The starting design was a nanobody modelled against a DUF732 domain-containing protein from Mycolicibacterium. Every structure and binding effect described here came from calculation, not experiment.

Target sequence: MAALLVGAGGVVAAAPANAGKDDDEFIELLDIEGVPYANETEVIRAGKQYCLDRSRPNANMGQVNNDVMTKMEWSISELQDFARSAMRTLC

Starting nanobody: QVQLQESGGGLVQAGGSLRLSCAVSGISVSDAYTYWYRQAPGKQRELVAIIYDSGTTRYADSAKGRFTISRDNTKNTVYLQMDNLKPEDTAVYYCNAWVGGNDYWGQGTQVTVSS

The predicted pose of the binder on its target:
Amino acid sequence: MAALLVGAGGVVAAAPANAGKDDDEFIELLDIEGVPYANETEVIRAGKQYCLDRSRPNANMGQVNNDVMTKMEWSISELQDFARSAMRTLC
Amino acid sequence: QVQLQESGGGLVQAGGSLRLSCAVSGISVSDAYTYWYRQAPGKQRELVAIIYDSGTTRYADSAKGRFTISRDNTKNTVYLQMDNLKPEDTAVYYCNAWVGGNDYWGQGTQVTVSS
Repeated sequence: MAALLVGAGGVVAAAPANAGKDDDEFIELLDIEGVPYANETEVIRAGKQYCLDRSRPNANMGQVNNDVMTKMEWSISELQDFARSAMRTLC
Repeated sequence: QVQLQESGGGLVQAGGSLRLSCAVSGISVSDAYTYWYRQAPGKQRELVAIIYDSGTTRYADSAKGRFTISRDNTKNTVYLQMDNLKPEDTAVYYCNAWVGGNDYWGQGTQVTVSS
């Protein structure tokens, strides 16, 4: 069996094609995990902003997380599902 | 080196069953989030099922009640039991492991469901 190692977020030659659908996969994950959102545009924007905030050199992730939970009215469990889904797809 | 290898695909009549296996080496399945995806020709890849490192499972609506994801830590293998198969389940099925921010993919296994 040839090694099928994909780098961080990359796709091996035999991997499935998924051109331009990171936003769609993010929504798919939120739906499966039951994370509530008012509309897709808003939650995709929140996910992308989360990735930007997370990438800052001096990010205060406690504050970032609290701000997201407050704005979206999510529990800590819903935030964790959201964050994991964003990191998997948008980040 | 991390490797994933799917097996168990094939041709089956509608209403039938298949069990897919994803044999993993280089990491422990109990440390990874493992996903089953599928992709039919000309369609977008879609998520079918998830098993988290905790053992918690999640399913897409298309799979609920018919498919079961499970794992055997002793064999370091993740399974997808597919029951009551329908022609629309025809696709290449891929397993994926996500651990430490990295994706690892198998080569895929073809499932064909005839009417």

Residues are numbered sequentially along each chain, not by an antibody scheme. The nanobody lay across a largely helical surface, using both its CDR loops and its framework. Framework L47 rested on target E28, L29 and I32, and R45 formed a salt bridge with target E25. CDR2 met target I32, E33 and R84, while CDR1 and CDR3 gathered around target R84 and R88.

The first mutant was Y52K, in CDR2, where the tyrosine had hydrogen-bonded to target E33 and leaned on target R84. Predicted affinity improved over the starting design. The lysine formed salt bridges with target E33 and D81, which probably outweighed its closeness to the positive R84. Y52K was carried forward.

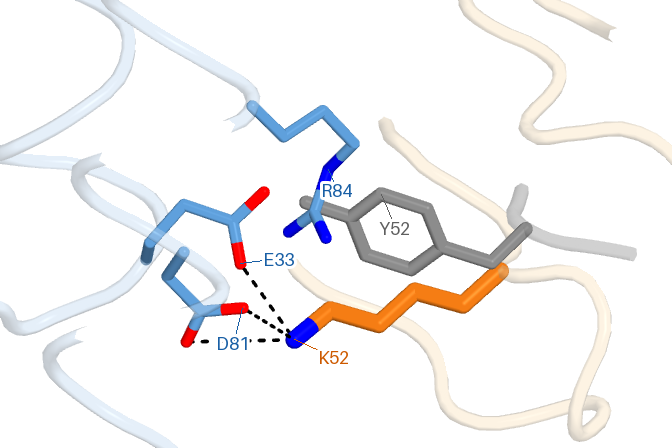
Y52K beside target E33, D81 and R84, with the old side chain in gray, the new one in orange and target residues in blue. Throughout, dashed lines are the polar contacts of just the one model drawn; the description keeps to bonds found in a majority of the models.

Y59F removed the hydroxyl from a CDR2 tyrosine that only grazed target I32. The mutant was predicted to bind about as well as the best design so far. Phenylalanine made the same glancing contact, suggesting that the hydroxyl contributed little, and the tyrosine stayed.

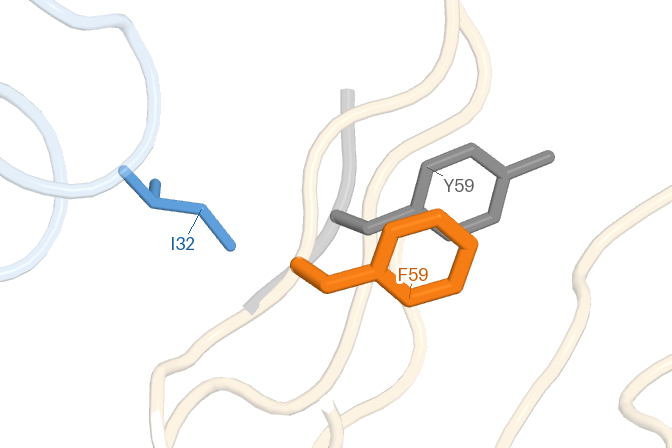
Y59F near target I32.

Y33H changed a CDR1 tyrosine that lay against target R84 and hydrogen-bonded to it. Relative to the best design so far, the modelled interaction became stronger. Histidine still touched R84, and binder Y35 now supplied a hydrogen bond to it. A smaller ring may have let the neighbouring side chains settle more comfortably. Y33H was kept.

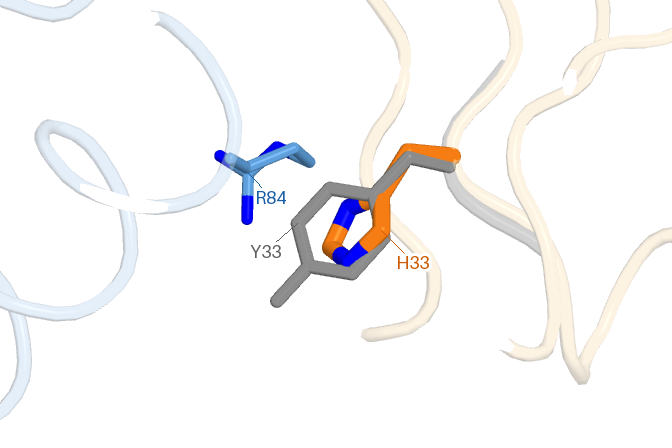
Y33H with target R84.

Y59A removed the whole ring that brushed target I32. It seemed to leave predicted complex formation unaffected. Alanine remained in marginal contact with I32, although binder R58 lost its packing against target E33. Position 59 evidently mattered little, and the substitution was not adopted.

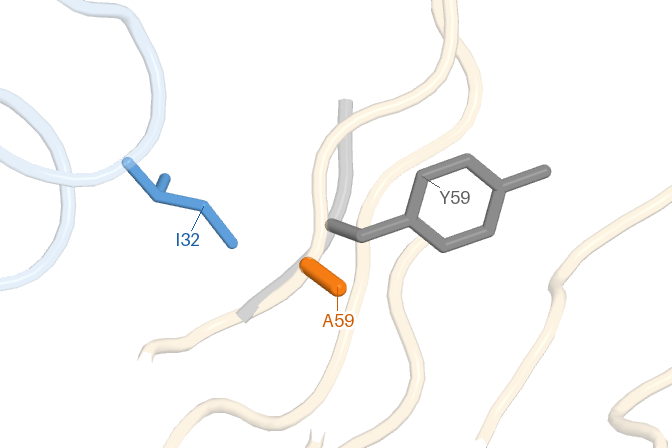
Y59A near target I32.

H33W put a double ring in place of the CDR1 histidine lying against target R84. The calculation pointed to a large loss of affinity and gave no reliable bound arrangement. Since histidine had also outperformed tyrosine, space here was probably limited. Histidine was retained.

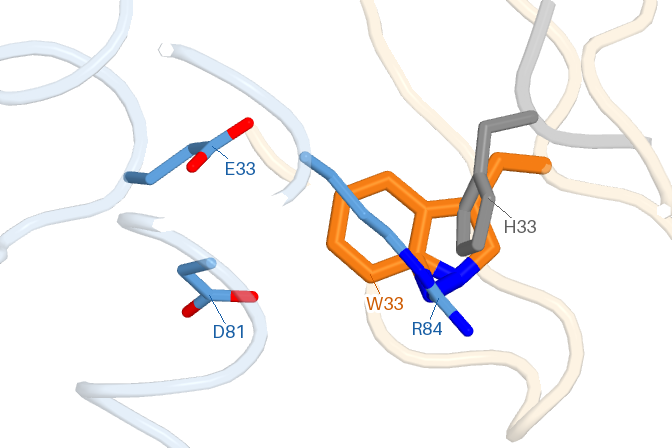
H33W with target E33, D81 and R84.

Y35Q replaced a CDR1 tyrosine that contacted target L29 and R88 and hydrogen-bonded to target R84. Predicted affinity fell below that of the best design so far. Glutamine hydrogen-bonded to target E33 and R88, and binder H33 and K52 gained hydrogen bonds to target E33. However, the nanobody shifted, breaking the contacts of binder R45 with target E25 and binder L47 with target E28. The new polar bonds apparently could not make up for the lost ring and framework contacts, so Y35 stayed.

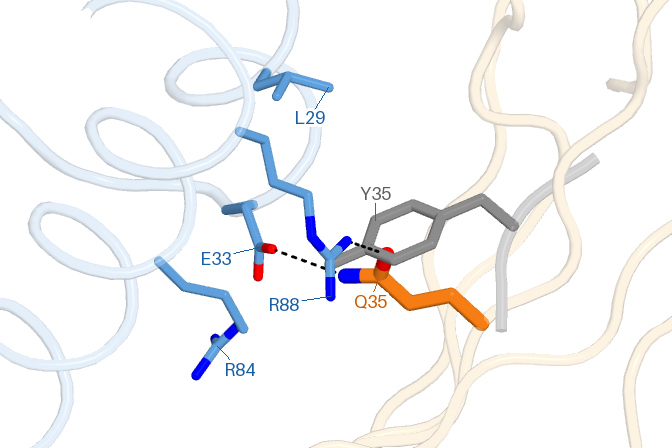
Y35Q among target L29, E33, R84 and R88.

D103G deleted the CDR3 side chain that formed a salt bridge with target R88. This mutant was expected to bind far worse, and it could not be placed on the target with confidence. Loss of the charge pair was the likely cause, perhaps compounded by the flexibility of glycine. The aspartate was kept.

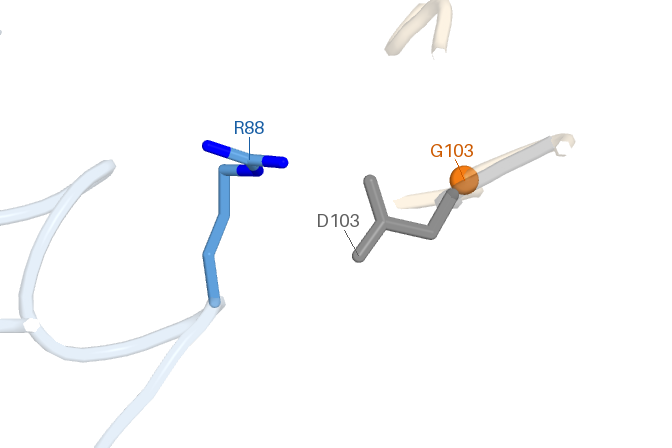
D103G near target R88, with the mutant laid onto the earlier design's pose.

K52R preserved the positive charge that paired with target E33 and D81. It made the computed interaction weaker than in the best design so far. Arginine kept both salt bridges, remained near target R84 and added a hydrogen bond to the backbone of target E33, but binder Y35 and L47 both lost contact with target L29. The bulkier group may have disturbed this hydrophobic packing. Lysine remained.

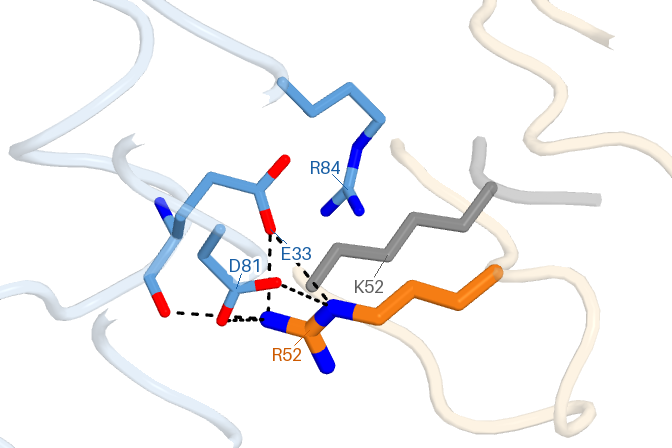
K52R with target E33, D81 and R84.

I50P introduced proline where a CDR2 isoleucine rested on target I32 and E33. In the prediction, it strongly disfavored complex formation, and no convincing complex emerged. Proline restricts the backbone and lacks an amide hydrogen, so it may have distorted the strand supporting CDR2. It was discarded.

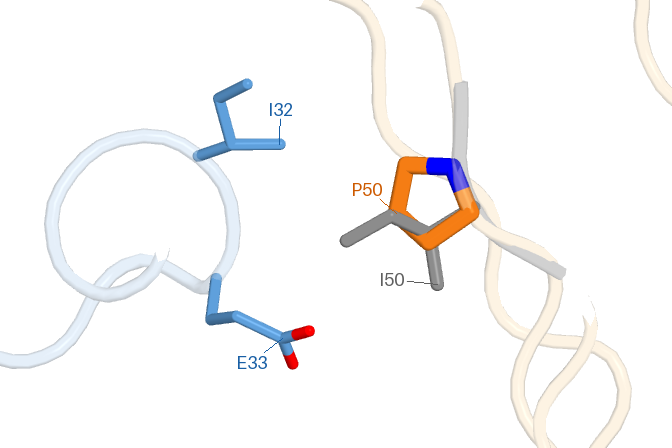
I50P with target I32 and E33.

W98Y exchanged one aromatic residue for another in CDR3, where tryptophan covered target R84, M87 and R88. The calculation indicated a gain in affinity. Tyrosine kept R84 and R88 but gave up M87. New hydrogen bonds joined binder H33 to target D81, and binder Y35 and K52 to the side of the site formed by target E33, with K52 reaching its backbone. Meanwhile Y35 let go of both target arginines, and binder I50 left target E33. The smaller ring plausibly allowed this reorganization while still covering the arginines. W98Y joined Y52K and Y33H in the best design so far.

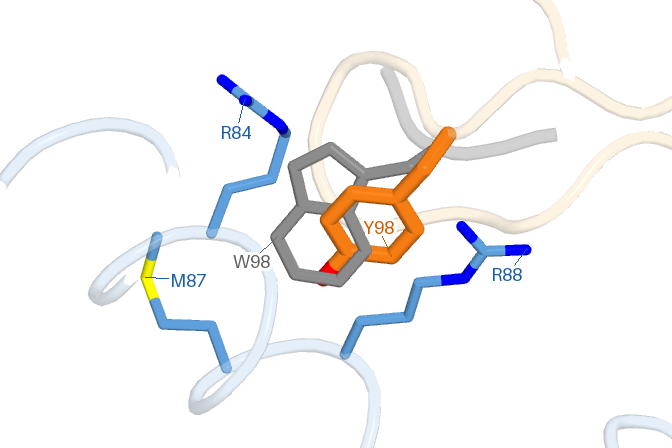
W98Y against target R84, M87 and R88.

D103N replaced the aspartate paired with target R88 by a neutral residue of nearly the same shape. Predicted affinity dropped sharply, leaving no dependable model of the complex. Because size was preserved, the result suggested that the negative charge itself was needed. D103 stayed.

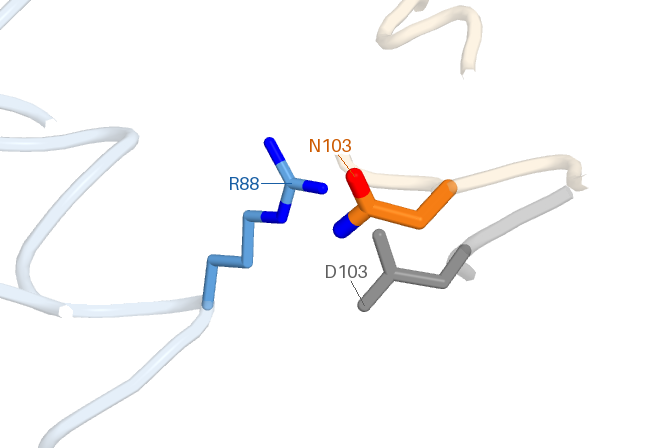
D103N near target R88, with the mutant laid onto the earlier design's pose.

D103G was then made in the design containing Y98, again removing the salt bridge to target R88. It was predicted to bind far worse than the best design so far and had no trustworthy placement. The reorganized interface apparently depended on this charge pair as well, and the mutant was dropped.

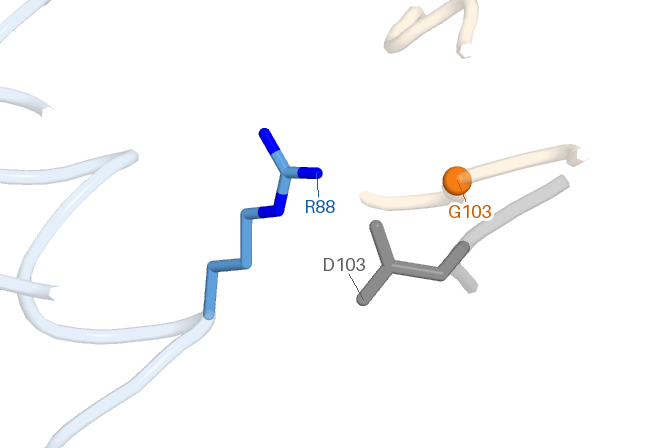
D103G near target R88 in the Y98 background, with the mutant laid onto the earlier design's pose.

K52T shortened and neutralized the lysine, which now lay along target E33, hydrogen-bonded to its backbone and formed a salt bridge with target D81. The modelled interaction became much weaker, with no well-defined bound position. Threonine probably lacked the reach that had let tyrosine, lysine and arginine engage the target, and it offered no charge to D81. K52 was retained.

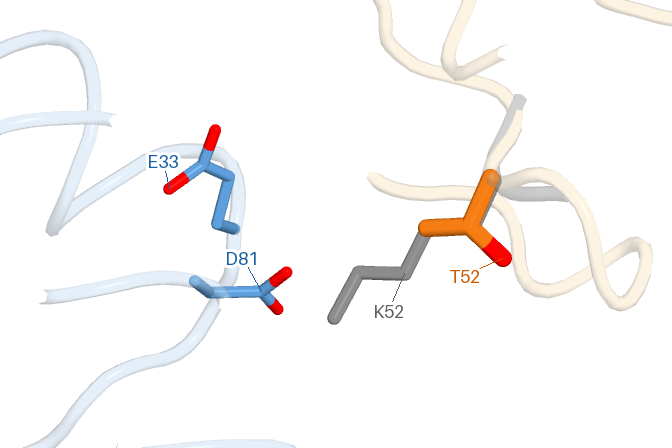
K52T near target E33 and D81, with the mutant laid onto the earlier design's pose.

N96K changed a CDR3 asparagine that hydrogen-bonded to target R88. Complex formation appeared strongly disfavored in the prediction, which found no credible fit. Lysine cannot accept a hydrogen bond from arginine, and it would probably have brought both bulk and a repelling charge close to R88. Asparagine was kept.

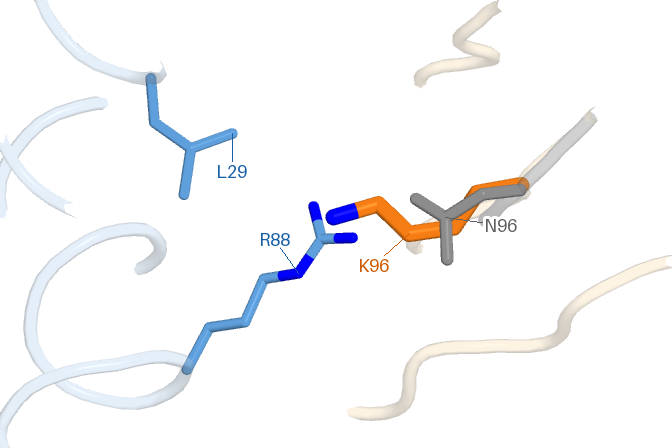
N96K with target L29 and R88, with the mutant laid onto the earlier design's pose.

I50V trimmed one carbon from the CDR2 side chain resting on target I32. The computed result was a gain in affinity over the best design so far. Valine still touched I32, while the nanobody shifted and binder H33 lost its packing against target R84. These contacts did not explain the gain, though valine, unlike proline, is well suited to a strand. I50V was carried forward.

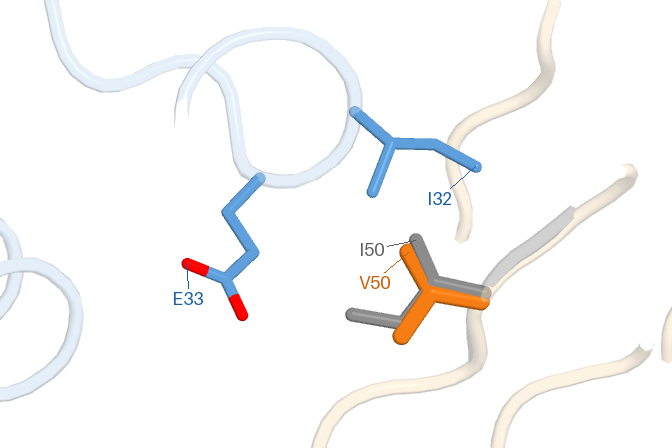
I50V with target I32 and E33.

R58F replaced a CDR2 arginine that hydrogen-bonded to the backbone of target D31 and I32 and lay across target I32, E33 and G34. Predicted affinity diminished greatly, and the binding arrangement became uncertain. Arginine can donate hydrogen bonds to the carbonyls exposed where a helix gives way to a loop, and phenylalanine cannot, which probably accounted for the loss. R58 stayed.

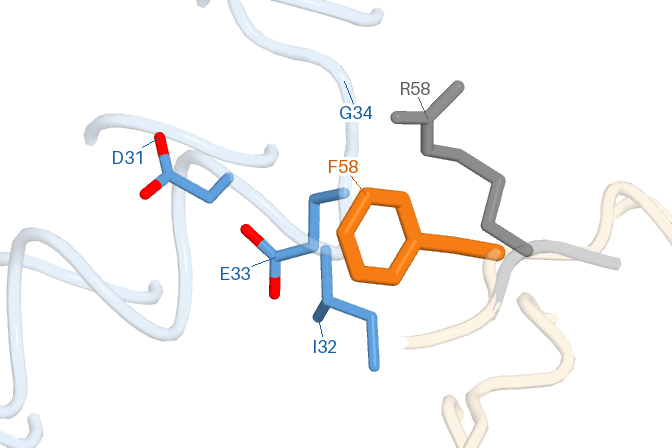
R58F near target D31, I32, E33 and G34, with the mutant laid onto the earlier design's pose.

Y98L put an aliphatic side chain in place of the CDR3 ring covering target R84 and R88. The mutant was expected to bind far worse, and no reliable complex was obtained. Tyrosine and tryptophan both offer a flat aromatic face that suits arginine, so hydrophobicity alone was probably insufficient. Tyrosine was retained.

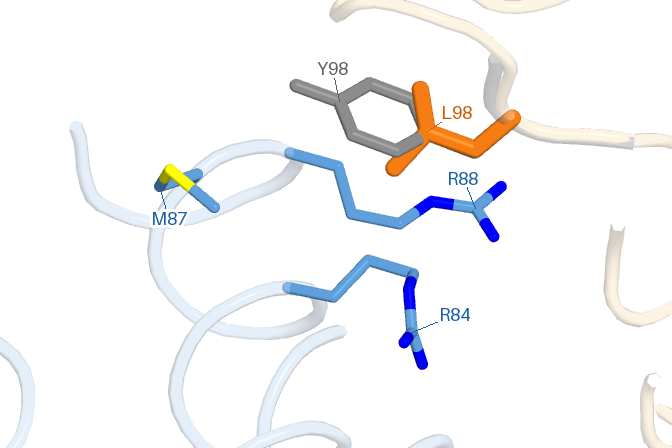
Y98L near target R84, M87 and R88, with the mutant laid onto the earlier design's pose.

The best design overall was Y33H/I50V/Y52K/W98Y. It was predicted to bind far better than the starting nanobody, and its interface was modelled with confidence.

Final nanobody: QVQLQESGGGLVQAGGSLRLSCAVSGISVSDAHTYWYRQAPGKQRELVAVIKDSGTTRYADSAKGRFTISRDNTKNTVYLQMDNLKPEDTAVYYCNAYVGGNDYWGQGTQVTVSS

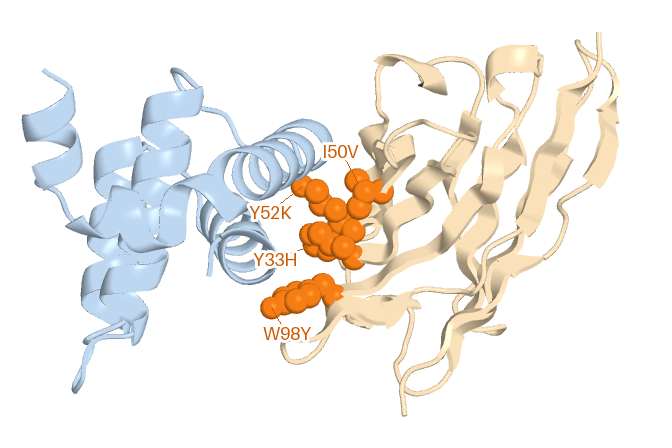
The final complex, with the target in pale blue, the binder in pale orange and the side chains that differ from the start as orange spheres.

For this target, the predictions favored a binder that surrounded R88 with a negative charge at position 103, a small hydrogen-bond acceptor at 96 and an aromatic ring at 98, preferably tyrosine, which also covered target R84. Around target E33, D81 and R84, they favored lysine at binder position 52 and a compact histidine at 33. Target L29 and I32 were met by hydrophobic packing from binder Y35, L47 and V50, with R58 bonding to the backbone at the end of the helix. Position 59 tolerated both changes tried. The predictions argued against neutralizing D103, placing lysine at 96, adding bulk at 33, putting arginine or threonine at 52 or proline at 50, and giving up the rings at 35 and 98 or the hydrogen-bond donor at 58.